# Stepwise substitutions in a nanobody designed against a DUF4224 protein

The target was a DUF4224 domain-containing protein from Betaproteobacteria. Its site combined hydrophobic and charged helical residues with adjoining loops.

Target sequence: MTPWLSQDEIDDLCDPLTQHAAQLRFIRRLGVTVGEKPNGAPLVMRAHFEETMNPAGKKRPPAKCTPNSAGLRLAYSKG

Starting nanobody: EVQLVESGGGLVQAGGSLRLSCVASGIGANLHVMAWYRQPPGNERDWVATIIGKMLLYADSVKGRFTVSRDNAKNTLYLQMNSLEPEDTATYYCWDHLARIWGQGTLVTVSS

Both chains were numbered sequentially, without an antibody numbering scheme. All structures were modeled, and the binding outcomes drawn from them were predictions, not measurements.

Initially, the nanobody's CDR loops lay against target Leu13, Phe26, Leu30, Phe49 and Met53, with polar contacts to Asp12, Asp15 and Asn54. Each step altered the reference, the best design up to that point, and was compared with it.

## Step 1. L98G

L98G in CDR3 was predicted to weaken binding. Leu98 had rested against target Arg29, and with glycine the complex could not be modeled reliably. Removing the side chain probably cost that packing and loosened the loop. The reference was unchanged.

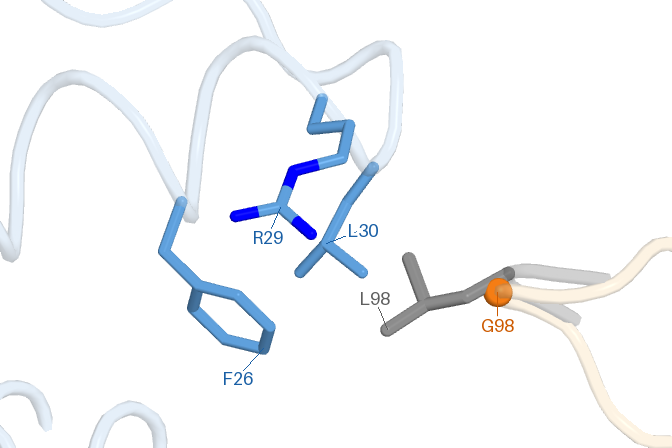
L98G near target Phe26, Arg29 and Leu30, with the old side chain gray, the new residue orange and the target blue. Only one of the repeated predictions is pictured each time, with dashes for its possible hydrogen bonds; the text follows the consensus of the predictions, so the two can differ.

## Step 2. V33L

With V33L in CDR1, predicted affinity decreased, and the substitution was dropped. Val33 had packed against target Phe26 and Leu30, whereas leucine gave no dependable binding geometry. Although equally hydrophobic, the longer side chain may have crowded this patch.

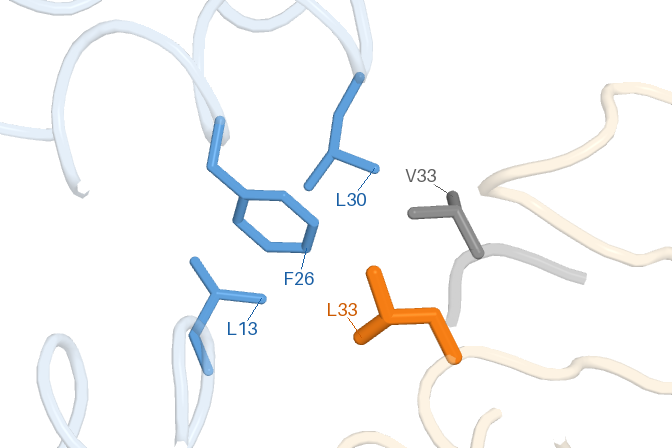
V33L beside target Leu13, Phe26 and Leu30.

## Step 3. K54R and M55F

K54R and M55F, both in CDR2, left computed binding about level and were not kept. The binder shifted, and arginine preserved lysine's contacts, including the salt bridge to target Asp15, while adding another to Asp12. Phenylalanine met target Glu9, Leu13 and Phe49, as methionine had.

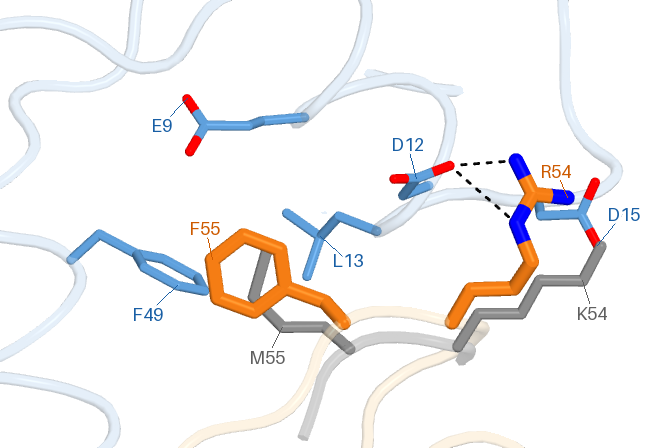
K54R and M55F with target Glu9, Asp12, Leu13, Asp15 and Phe49.

## Step 4. W95Q

Predicted affinity was essentially unchanged by W95Q in CDR3, so the reference stood. Neither tryptophan nor glutamine touched the target consistently, although the binder moved and its His97 lost contact with target Met53.

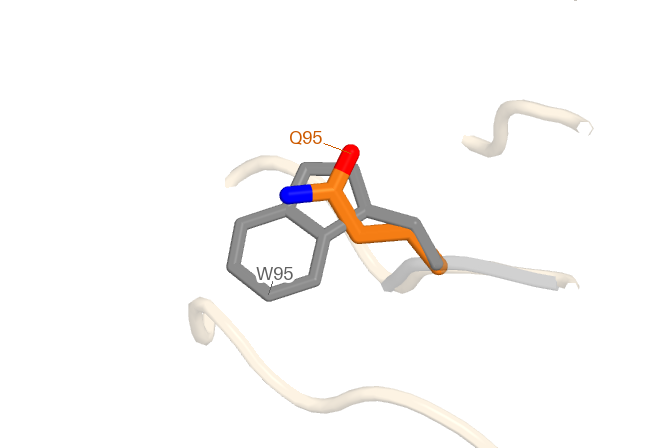
W95Q, with no target residue near enough to be drawn.

## Step 5. V33F and H97W

Computed binding went down when V33F in CDR1 was paired with H97W in CDR3, and both were discarded. Val33 had contacted target Phe26 and Leu30, while His97 had hydrogen-bonded to the Leu30 backbone and packed against Leu30 and Met53. The variant's placement was uncertain, perhaps because either larger ring needed too much room.

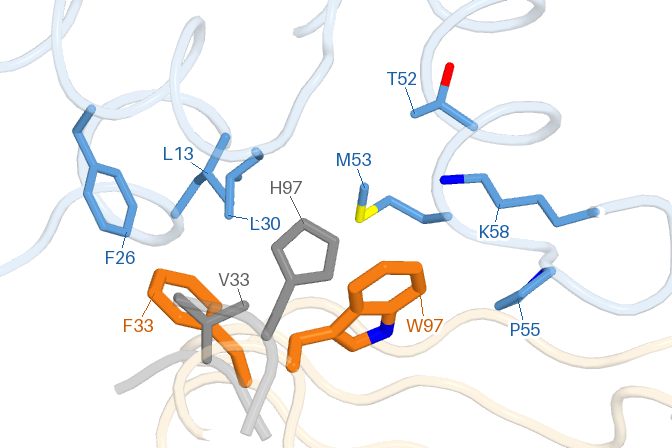
V33F and H97W among target residues including Phe26, Leu30 and Met53.

## Step 6. I101P

I101P in CDR3 decreased predicted affinity and was set aside. Ile101 had made no lasting target contact, so contacts did not explain why the variant lacked a credible bound model. Proline may have distorted the loop's backbone.

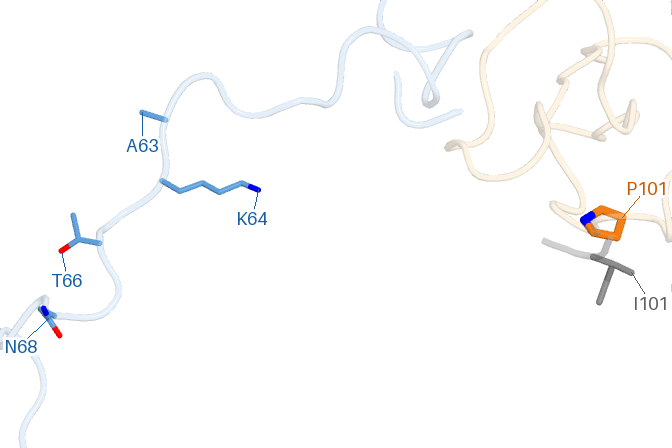
I101P with target Ala63, Lys64, Thr66 and Asn68.

## Step 7. G53V

G53V in CDR2 was predicted to weaken binding and was not retained. Gly53 had only grazed target Asp12, Leu13 and Asp15, and valine yielded no reliable complex. A branched, nonpolar side chain may have been ill suited to this polar stretch of the target.

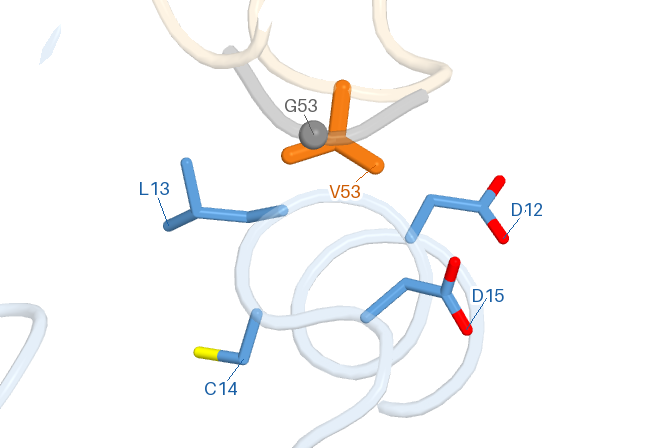
G53V next to target Asp12, Leu13, Cys14 and Asp15.

## Step 8. M55Y

M55Y in CDR2 increased predicted affinity and entered the reference. In a shifted pose, tyrosine kept methionine's packing against target Glu9, Leu13 and Phe49, reached Asp12, and hydrogen-bonded to Glu9. Its hydroxyl plausibly mattered, since phenylalanine had brought no gain, though that comparison was clouded by the accompanying K54R.

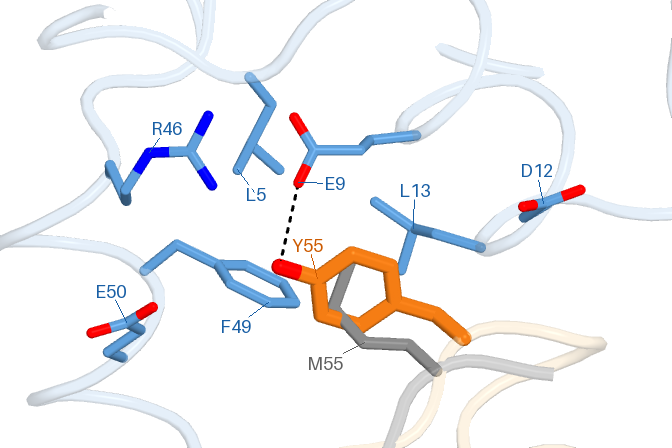
M55Y with target residues including Glu9, Asp12, Leu13 and Phe49.

## Step 9. I52F

With I52F in CDR2, computed binding went down sharply, and isoleucine was kept. It had nestled among target Leu13, Phe26, Phe49 and Met53, whereas the phenylalanine variant could not be placed with confidence. The rigid ring was probably too large for this hydrophobic hollow.

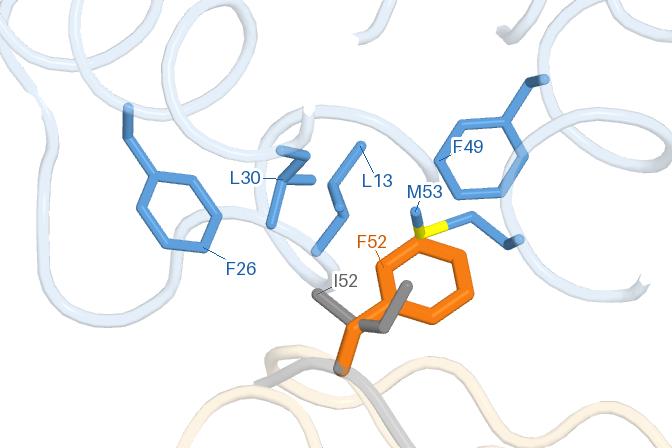
I52F amid target Leu13, Phe26, Leu30, Phe49 and Met53.

## Step 10. G53N

G53N in CDR2 was predicted to strengthen binding greatly and was carried forward. Where glycine had merely brushed target Asp12 and Leu13, asparagine hydrogen-bonded to the backbones of Leu13 and Asp15 and packed against Asp15. Its amide likely supplied polar pairing that valine could not.

The binder also repositioned: its Thr50 gained a hydrogen bond to target Asn54, its Leu57 reached target Phe49, and its His32 left target Phe26.

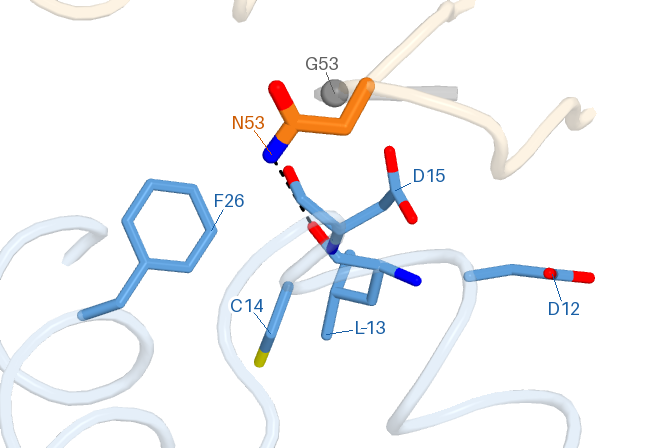
G53N with target Asp12, Leu13, Cys14, Asp15 and Phe26.

## Step 11. N53L and H97I

Predicted affinity decreased steeply with N53L in CDR2 plus H97I in CDR3, and neither was adopted. Asn53 had bonded to the target backbone at Leu13 and Asp15, and His97 at Leu30. No trustworthy complex emerged, possibly because aliphatic side chains cannot form such bonds, but the two effects could not be separated.

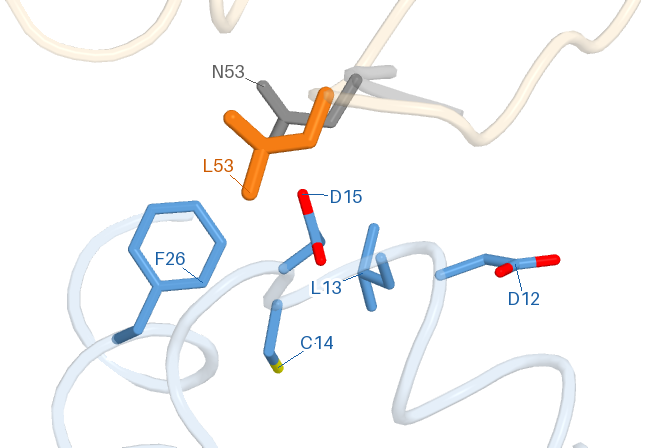
N53L beside target Asp12, Leu13, Cys14, Asp15 and Phe26.

## Step 12. N53G and R100N

N53G in CDR2 together with R100N in CDR3 was predicted to weaken binding substantially, leaving the reference in place. Glycine gave up asparagine's hydrogen bonds to target Leu13 and Asp15, the pose changed, and binder Leu57 lost target Phe49. Neither residue at position 100 held a steady contact, which pointed to N53G without excluding a contribution from R100N.

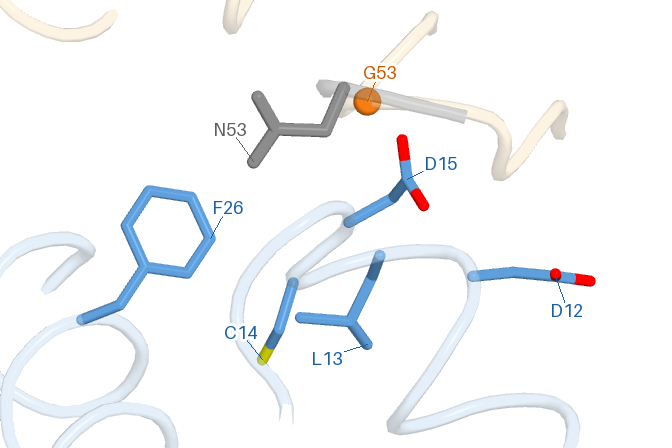
N53G facing target Asp12, Leu13, Cys14, Asp15 and Phe26.

## Step 13. L57S

Computed binding went up with L57S in CDR2, and this variant became the reference. Serine exchanged leucine's packing against target Phe49 for a hydrogen bond to target Asn54. As the binder shifted, its Ile52 lost packing with target Phe49, and its Tyr55 with target Glu9. A small hydroxyl apparently suited this spot better than hydrophobic bulk.

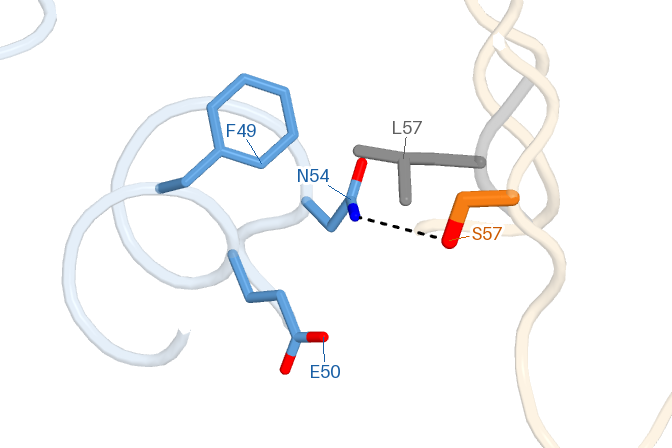
L57S near target Phe49, Glu50 and Asn54.

## Step 14. L98I

L98I in CDR3 decreased predicted affinity and was not taken further. Leucine had packed against target Arg29 and Leu30, but isoleucine only skimmed Leu30. Together with the glycine result, this suggested that leucine's shape mattered, beyond its hydrophobicity.

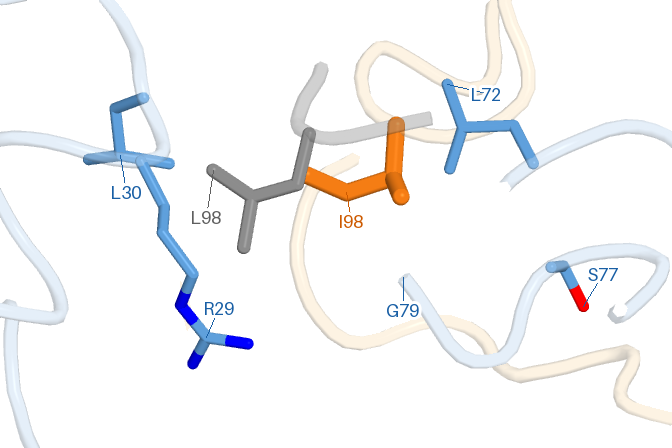
L98I with target residues including Arg29 and Leu30.

## Step 15. H32V

H32V in CDR1 was predicted to weaken binding, so histidine stayed. His32 no longer had a stable target contact, and valine gained one with target Phe26. However, the binder moved and its Ile52 lost target Met53, which may have outweighed the new packing.

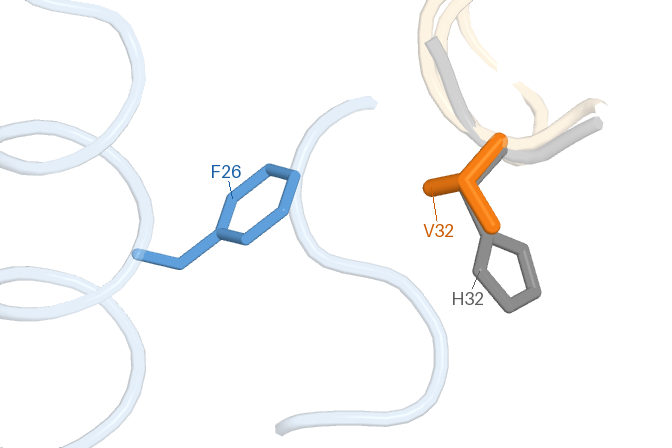
H32V beside target Phe26.

## Step 16. V33A and I52V

Predicted affinity increased with V33A in CDR1 and I52V in CDR2, and both joined the reference. Alanine gave up valine's packing against target Phe26 and Leu30, keeping only a faint touch on Leu30. Val52 retained isoleucine's contacts with target Leu13 and Phe26 and traded Met53 for Leu30.

Binder Asn53 gained packing against target Leu13, and binder Arg100 hydrogen-bonded to the target Arg29 backbone, while binder His97 lost its bond to target Leu30. Smaller side chains may have let the loops seat better, though neither substitution was tested alone.

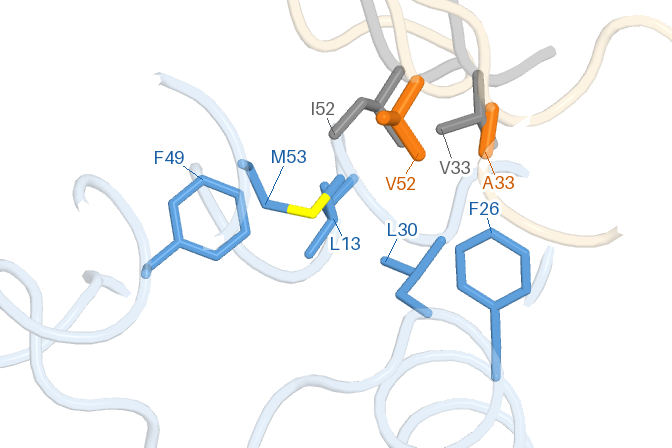
V33A and I52V with target Leu13, Phe26, Leu30, Phe49 and Met53.

## Step 17. N53G

N53G alone in CDR2 made computed binding go down and was not kept. Asparagine's hydrogen bonds and packing with target Leu13 and Asp15 gave way to glancing contacts, and binder Val52 lost target Leu30 as the pose shifted. This supported a contribution from the asparagine side chain itself.

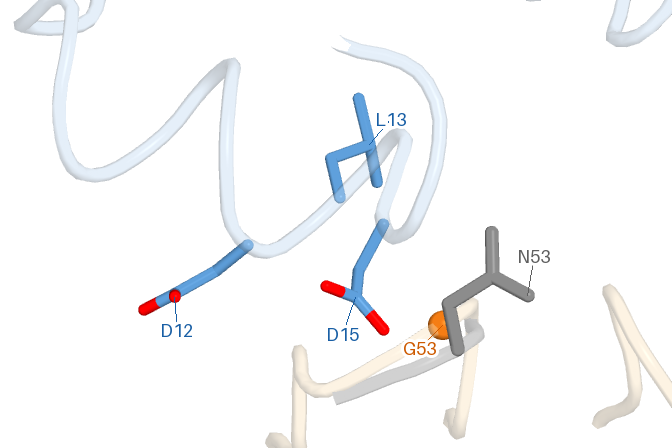
N53G with target Asp12, Leu13 and Asp15.

## Final design and target preferences

The best design came from step 16 and carried V33A, I52V, G53N, M55Y and L57S. Its interface was modeled with confidence, and its predicted affinity far exceeded that of the starting nanobody.

Final nanobody: EVQLVESGGGLVQAGGSLRLSCVASGIGANLHAMAWYRQPPGNERDWVATIVNKYLSYADSVKGRFTVSRDNAKNTLYLQMNSLEPEDTATYYCWDHLARIWGQGTLVTVSS

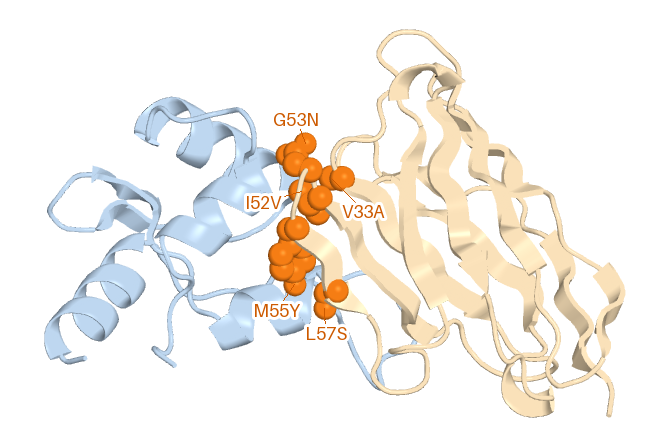
The final complex, with the target pale blue, the binder pale orange and the substituted side chains as orange spheres.

The predictions favored compact hydrophobic packing bordered by hydrogen bonds, carried mainly by CDR2. Binder Val52, paired with a small Ala33, covered target Leu13, Phe26 and Leu30. The clearest preference was an amide at binder position 53, bonding to the target backbone at Leu13 and Asp15. Beside it, positively charged Lys54 paired with target Asp15.

Binder Tyr55 packed against target Leu13 and Phe49. Its bond to Glu9 did not persist, and it instead joined binder Thr50 and Ser57 in hydrogen-bonding to target Asn54. In CDR3, Leu98 lay against target Phe26, Arg29 and Leu30, His97 against Met53, and Arg100 bonded to the Arg29 backbone. Binder framework residues Tyr37, Asp46, Trp47 and Trp102 engaged the target loop from Asn54 to Pro61, but were not varied.

The predictions disfavored added bulk at binder positions 33 and 52, glycine or aliphatic residues at 53, glycine or isoleucine at 98, valine at 32 and proline at 101.